# Minibinder variants against a Rhodococcus dimethyladenosine transferase

The target is dimethyladenosine transferase from an unclassified Rhodococcus, possibly a single domain of it.

Target sequence: MNTSITVVDAGGTAVSRQATIAAPAHQIFDLVADPHRRPELDGSGTVRDTPVSGPHRLSTDAVFRVGMRKYRNNYTSTLTVTEFETNQTIEWQHSLGQRWRWEFEPVTPTITRVTETWDYGDAKLPLMLKLFRWPTLNAAAIENTLRELEARFAPGPK

Starting binder: MNKLEKKRTKEAFKYLKEYYKETGPSDKKIDFYARALVKLAKKEGVLDNKKKFFNFLGQFFGP

This is the structural model for those sequences.
Amino acid sequence: MNTSITVVDAGGTAVSRQATIAAPAHQIFDLVADPHRRPELDGSGTVRDTPVSGPHRLSTDAVFRVGMRKYRNNYTSTLTVTEFETNQTIEWQHSLGQRWRWEFEPVTPTITRVTETWDYGDAKLPLMLKLFRWPTLNAAAIENTLRELEARFAPGPK
Amino acid sequence: MNKLEKKRTKEAFKYLKEYYKETGPSDKKIDFYARALVKLAKKEGVLDNKKKFFNFLGQFFGP
Repeated sequence: MNTSITVVDAGGTAVSRQATIAAPAHQIFDLVADPHRRPELDGSGTVRDTPVSGPHRLSTDAVFRVGMRKYRNNYTSTLTVTEFETNQTIEWQHSLGQRWRWEFEPVTPTITRVTETWDYGDAKLPLMLKLFRWPTLNAAAIENTLRELEARFAPGPK
Repeated sequence: MNKLEKKRTKEAFKYLKEYYKETGPSDKKIDFYARALVKLAKKEGVLDNKKKFFNFLGQFFGP
């Protein structure tokens, strides 16, 4: 029951969740900024031991590709970084237009409020994404990712 | 709608039916969505190649 995950109102075409993570912002940011580490954070279950190509640290306009598998269909998604502010913000856009955004807000030097947002307002066929329940699926995926972060940095009983 | 577009529409329809199985939208809605996906795939230049078309379908319904 110890979860800090809360819902953030991000508008009618977005789903957003926020958690308090027991780590400095730079540690969490560096993890997200390396696309080769995305399988460690994939809350959707579609990015596992699949190929990742691209730089080991993102920057504005960087392009990376992630292999995916779902329902016996192997495919590749292409993602382009649209905003990169060190220790503060990373945003990338899928080739079909939806955006993934990460925001890192220090609460203390060792505790960070992390927000992940999926926005389909600029996506191709946004009504279809809504009708196929992608906002619900991606909200769950975001929550799973934030739970992985909470667990990864949790002060354990020792 | 040409022969290729009709074929791709049937393939997309079948893909969507299998994806949602018994809990998905009605056949009429799925047919409408399959036609919309084919129009988009044509604009994206992936209609002619079946492997590229199915990669497009996966991208659309994946994260």

All structures and binding effects described here are computed, not measured.

## 1. Phe61Ile

The binder's Phe61, in helix 3, has no assignable contacts because the starting design cannot be placed reliably on the target. With isoleucine, predicted binding is essentially unchanged. Ile61 only grazes target Trp134, and the parent sequence stays.

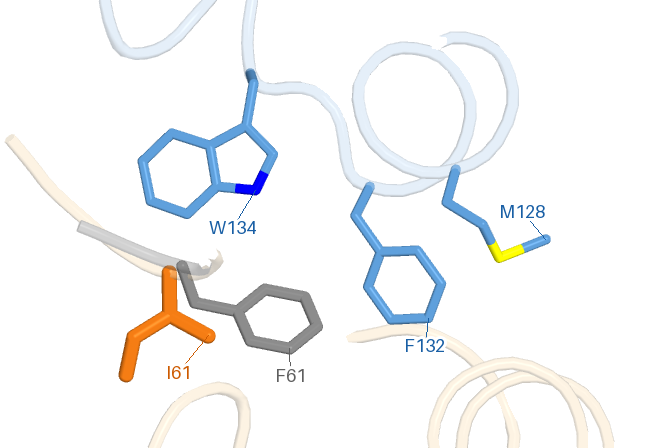
Phe61Ile in orange over the old side chain in gray, with target Met128, Phe132 and Trp134 in blue. Throughout, dashed lines are the polar contacts of just the one model drawn; the text goes by what most predictions agree on, which may be fewer bonds.

## 2. Asn55Phe

This swap replaces a small amide in helix 3, its partners unknown, with an aromatic ring. The variant is predicted to bind worse and is dropped. No dependable pose emerges to explain why.

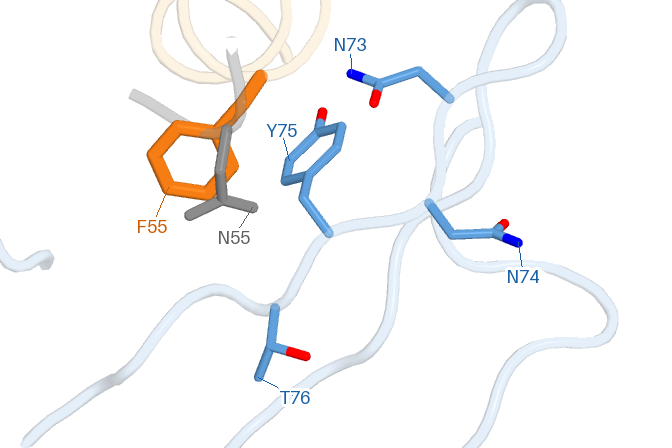
Asn55Phe with target Asn73, Asn74, Tyr75 and Thr76.

## 3. Gln59Tyr/Phe60Met

Two neighbors in helix 3 change together, neither with established contacts. The pair is inferior by the score and is discarded. Its placement remains uncertain, and neither swap can be singled out.

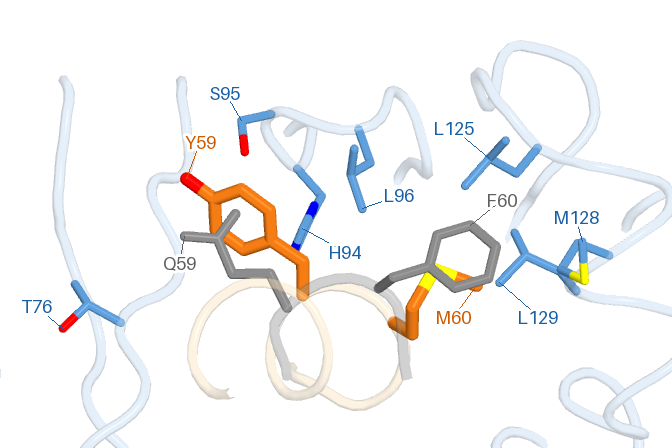
Gln59Tyr/Phe60Met with target His94, Leu96, Leu125 and Met128.

## 4. Asn55Val

Asn55, still without known partners, becomes a branched hydrophobic residue. This is a predicted loss, again without a trustworthy pose. Valine and phenylalanine both lack the amide, which may matter more than size.

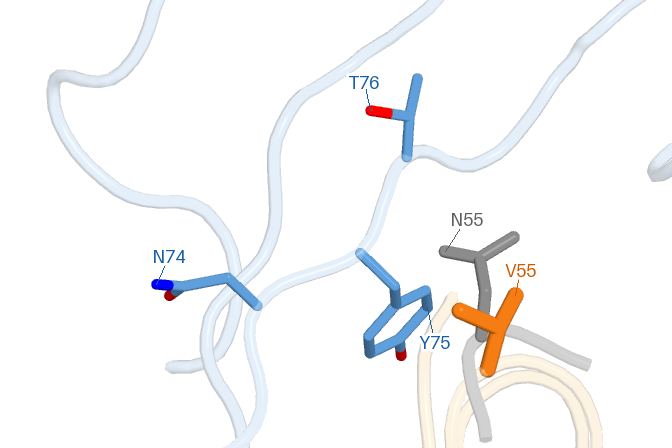
Asn55Val with target Asn74, Tyr75 and Thr76.

## 5. Phe61Tyr

The unplaced Phe61 ring gains a hydroxyl. Predicted binding holds about level and the docking stays unresolved, so phenylalanine remains.

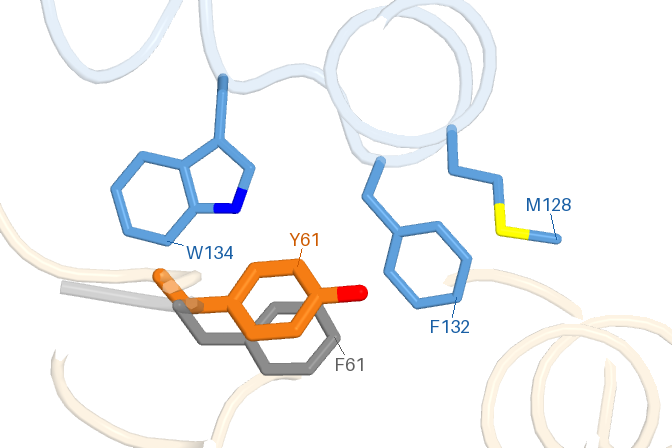
Phe61Tyr with target Met128, Phe132 and Trp134.

## 6. Tyr20Phe

Tyr20, in helix 1 and with no defined contacts, loses its hydroxyl. The swap makes little predicted difference and is not kept. The binder still has no settled position.

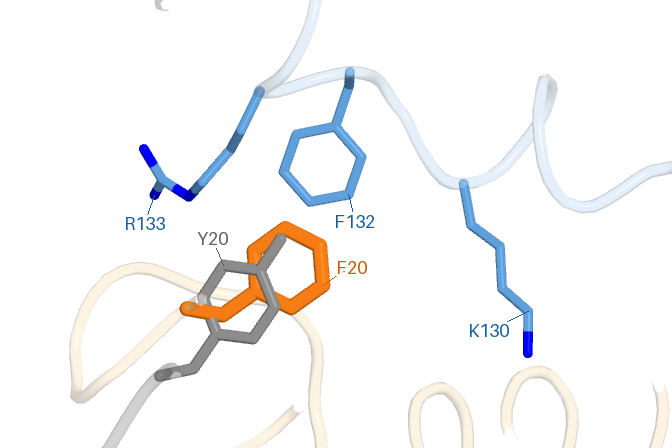
Tyr20Phe with target Lys130, Phe132 and Arg133.

## 7. Tyr20Ser/Gln59Glu

Helix 1 loses a ring and helix 3 gains an acid, both at positions without known partners. The variant is predicted to bind better and becomes the parent sequence.

A defined pose now appears, with Ser20 against target Phe132. Glu59 lies against target Ser77, His94 and Leu96, hydrogen-bonding to Ser95 and, through its backbone, to His94. A carboxylate plausibly suits this polar patch, but the two swaps share the credit.

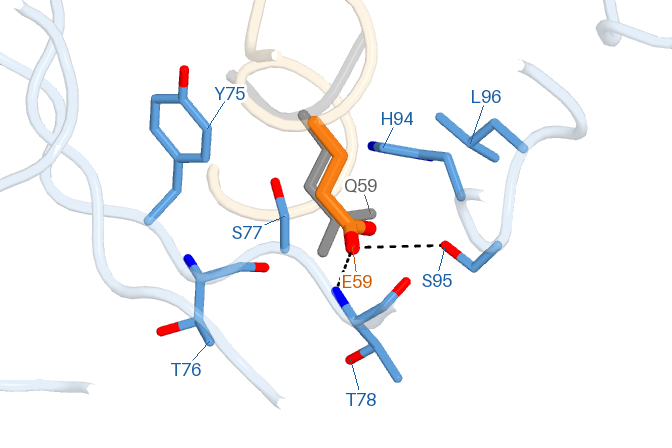
Gln59Glu with target Ser77, Thr78, His94, Ser95 and Leu96.

## 8. Tyr19Val

Tyr19 in helix 1 rests on target Lys70, Tyr71 and Trp134. Valine brings a predicted gain and is carried forward.

Val19 keeps target Tyr71 and Trp134 and trades Lys70 for Phe132. Binder Tyr15 also reaches target Tyr71, although binder Gly58 loses its backbone hydrogen bond to target Tyr75. A compact hydrophobic side chain probably fits better among these aromatic rings.

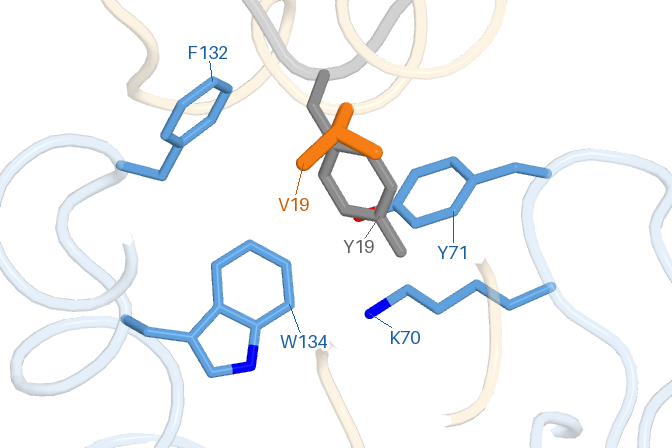
Tyr19Val with target Lys70, Tyr71, Phe132 and Trp134.

## 9. Phe60Met

Phe60 sits against target Leu96, Leu125, Met128 and Leu129, with a backbone hydrogen bond to Gln98. Methionine leaves predicted binding about the same and is not adopted. It preserves all but the Leu129 contact, suggesting that this patch needs hydrophobic bulk more than a ring.

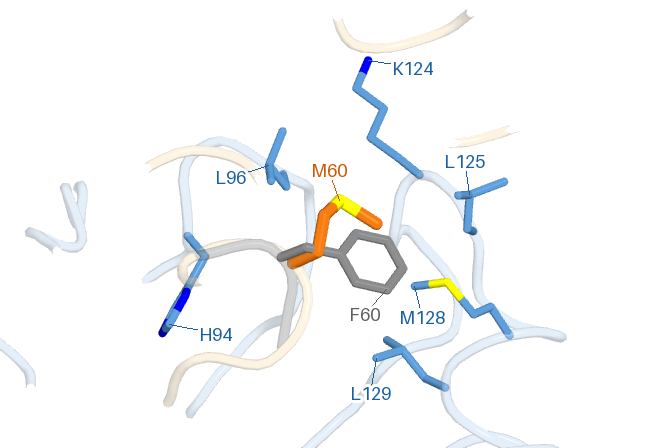
Phe60Met with target Leu96, Leu125, Met128 and Leu129.

## 10. Val19Ala

Val19 bridges target Tyr71, Phe132 and Trp134. Trimming it to alanine is predicted to impair binding, so valine stays.

Ala19 reaches only target Tyr71, and binder Pro25 and Lys29 leave target Leu131. New contacts, including a salt bridge from binder Glu22 to target Lys70, apparently do not compensate. With tyrosine also inferior, the site seems to prefer an intermediate size.

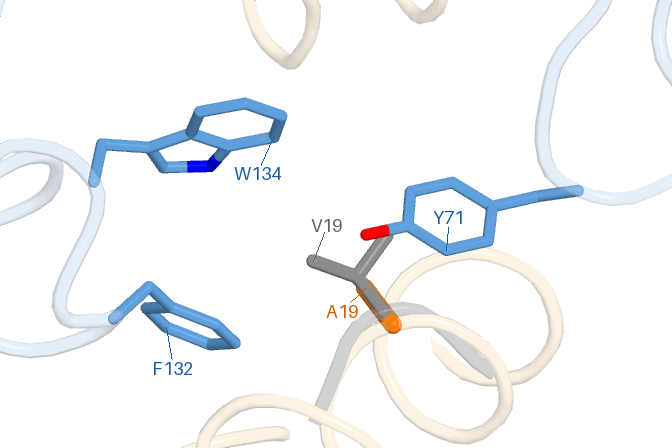
Val19Ala with target Tyr71, Phe132 and Trp134.

## 11. Leu16Phe

Leu16 in helix 1 touches target Met128 and Phe132. Phenylalanine causes a large predicted loss and is rejected.

The ring keeps both partners, but binder Val19 loses target Phe132 and binder Leu37 loses target Met128. The added bulk may wedge its neighbors away.

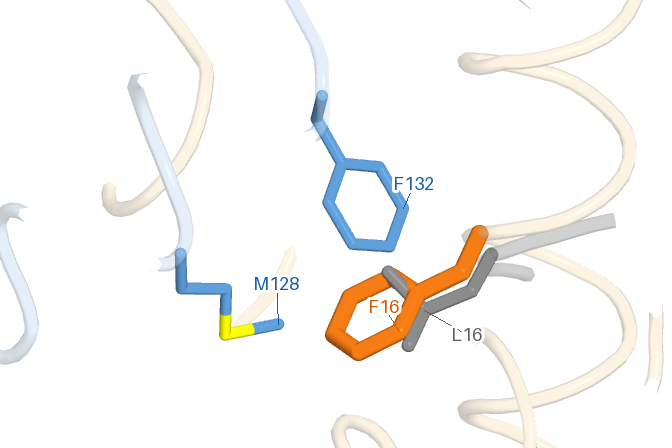
Leu16Phe with target Met128 and Phe132.

## 12. Tyr15Phe

Tyr15 in helix 1 contacts target Tyr71 and Asn73, hydrogen-bonding to the latter. Without the hydroxyl, predicted binding is improved, and this variant becomes the parent sequence.

Phe15 retains only target Tyr71. Binder Ile30 gains target Phe132 and binder Pro63 gains target Val47, while binder Val19, Phe54 and Asn55 lose contacts with target Trp134, Asn73 and Tyr75, respectively. Releasing Asn73 may let the binder settle more favorably, though the contacts alone do not explain the gain.

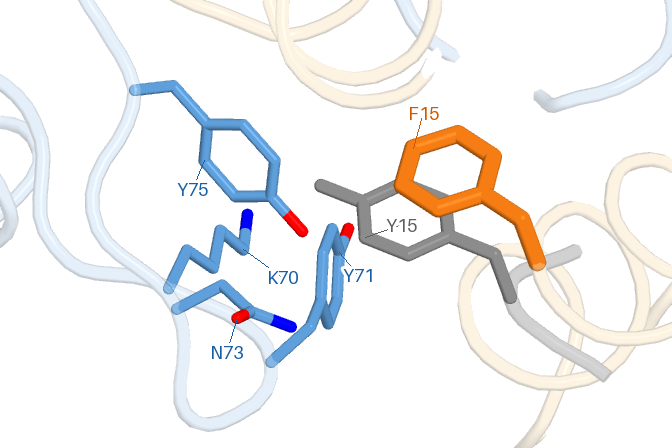
Tyr15Phe with target Lys70, Tyr71, Asn73 and Tyr75.

## 13. Asn55Leu

Asn55 now hydrogen-bonds to the backbone of target Thr76, in a strand. Leucine is predicted to bind much worse and is dropped.

Leu55 finds no lasting partner, and binder Val19, Phe56 and Glu59 lose target Phe132, Leu96 and Ser77, respectively. The exposed backbone likely needs a polar partner, consistent with the earlier phenylalanine and valine results.

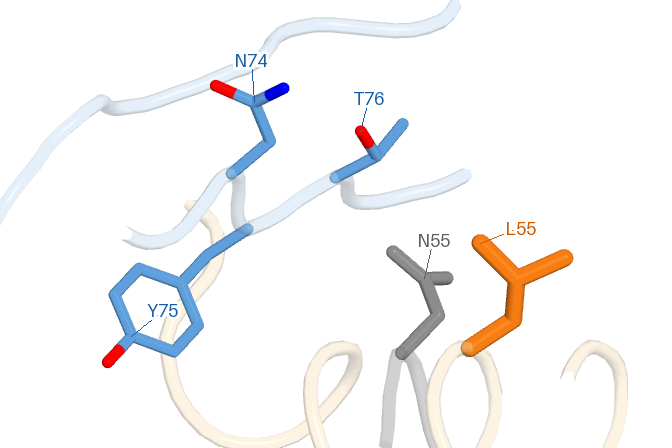
Asn55Leu with target Asn74, Tyr75 and Thr76.

## 14. Gly58His

Gly58 in helix 3 just brushes target Met68 and Tyr75. With histidine, predicted binding barely moves, and glycine is retained.

His58 leans on target Lys70 and Tyr75, and binder Asn55 and Pro63 pick up contacts. Binder Phe15 and Val19 both leave target Tyr71, however, which may cancel the benefit.

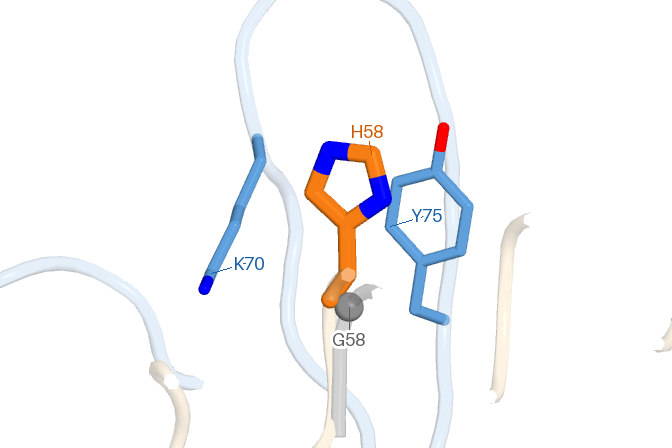
Gly58His with target Lys70 and Tyr75.

## 15. Gly62Asp/Pro63Asn

In the C-terminal loop, Gly62 skims target Met68, Gln98 and Trp134. Pro63 rests on target Val47 and Met68, with a backbone hydrogen bond to Ser77. The double swap is far inferior by the score and is discarded.

Asp62 hydrogen-bonds to target Ser77, His94 and Trp134, while Asn63 moves to target Ser44 and Trp134 and bonds to Lys70 and Asn138. Burying these polar groups and losing the proline packing may cost more than the new bonds return, but the swaps' effects cannot be separated.

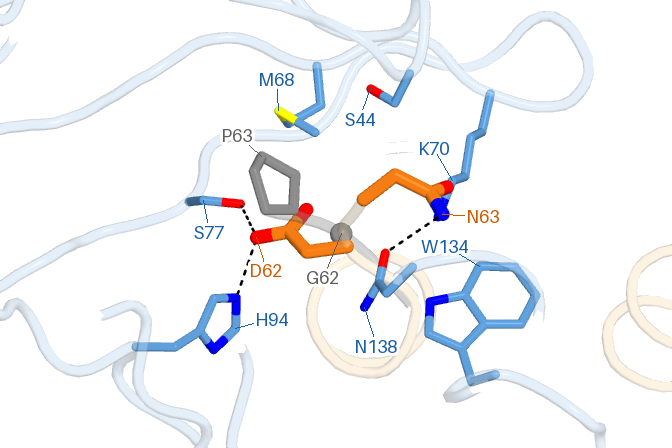
Gly62Asp/Pro63Asn, with the old binder laid onto the new pose, beside target Ser44, Met68, Lys70, Ser77, His94, Trp134 and Asn138.

## 16. Tyr33Phe

Tyr33 in helix 2 lies on target Met128 and Leu131. Removing its hydroxyl reduces predicted binding, so tyrosine stays.

Phe33 adds target Leu127 and Phe132 and binder Val19 regains target Trp134, while binder Pro25 loses target Leu131. These contacts do not clearly account for the loss.

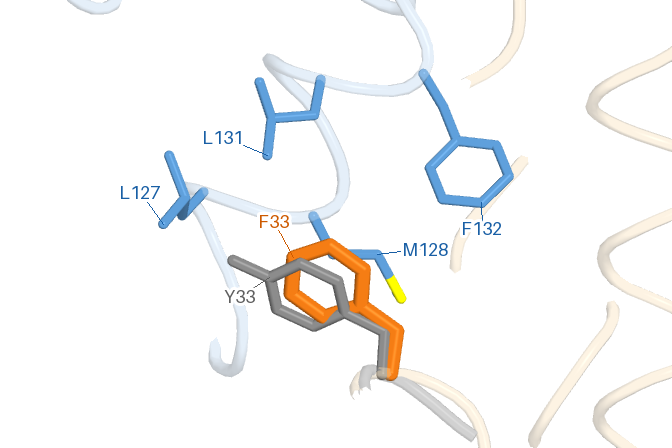
Tyr33Phe with target Leu127, Met128, Leu131 and Phe132.

## 17. Tyr33Lys

The same ring on target Met128 and Leu131 gives way to a flexible, charged chain. Predicted binding is greatly reduced, and the swap is not kept.

Lys33 holds both partners and adds target Phe132. Despite gains elsewhere, binder Pro25 and Lys29 lose target Leu131, and binder Ile30 loses target Phe132. Charge probably suits this hydrophobic surface poorly, and both swaps at position 33 hint that tyrosine helps seat the adjoining loop.

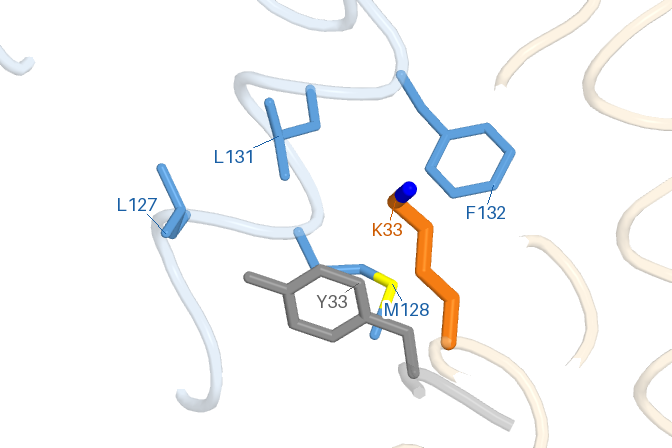
Tyr33Lys with target Leu127, Met128, Leu131 and Phe132.

## 18. Leu40Trp

Leu40 in helix 2 meets target Lys124 and Leu125. Tryptophan is predicted to impair binding severely and is rejected.

Trp40 keeps only target Leu125. Binder Leu37 loses that residue, binder Phe56 loses target Leu96, and binder Glu59 loses a hydrogen bond to the target's Thr78 backbone. The indole is probably too large, disturbing helices 2 and 3 together.

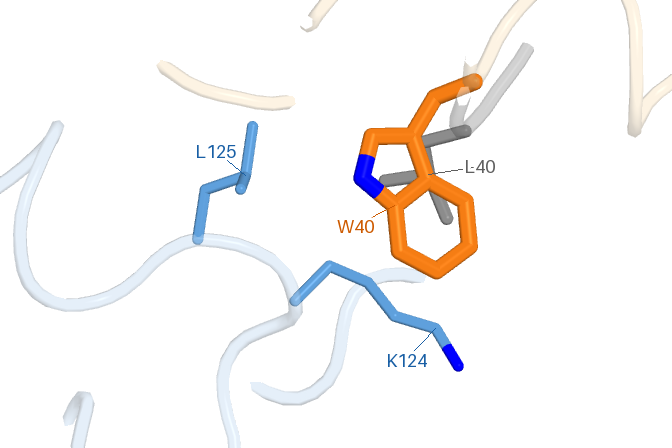
Leu40Trp with target Lys124 and Leu125.

## What the target favors

The best design is variant 12, carrying Tyr15Phe/Tyr19Val/Tyr20Ser/Gln59Glu. It is predicted to bind far better than the start, with a confidently modelled interface.

Final binder: MNKLEKKRTKEAFKFLKEVSKETGPSDKKIDFYARALVKLAKKEGVLDNKKKFFNFLGEFFGP

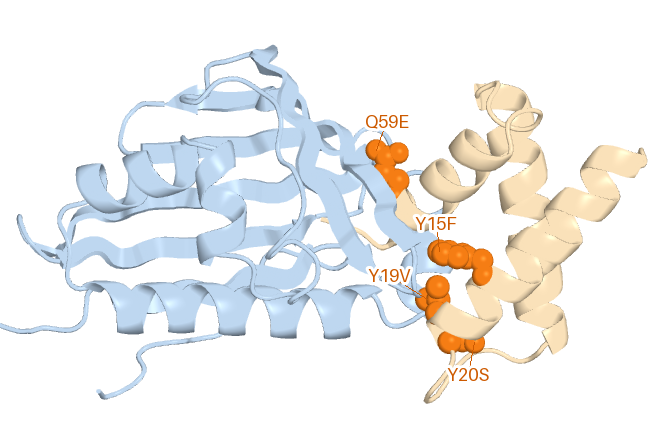
The final complex, with the target pale blue, the binder pale orange and side chains that differ from the start as orange spheres.

The predictions favor close-fitting hydrophobic coverage of the target from Lys124 to Trp134. Binder Leu16, Val19, Pro25, Ile30 and Phe61 gather around target Phe132, while Tyr33, Leu37, Leu40 and Phe60 cover target Leu125, Met128 and Leu131. Binder Phe15 and Val19 hold target Tyr71, and binder Phe56 and Phe60 hold target Leu96. Position 15 prefers phenylalanine, 19 a mid-sized side chain and 33 tyrosine, while 60 also accepts methionine.

Along the target's strands, the predictions favor polar partners: binder Asn55 for the Thr76 backbone, and Glu59, assessed only together with Ser20, for Ser95 and the Thr78 backbone. They disfavor hydrophobic residues at 55, large rings at 16 and 40, alanine at 19, lysine at 33, and replacing the terminal Gly62 and Pro63 with aspartate and asparagine.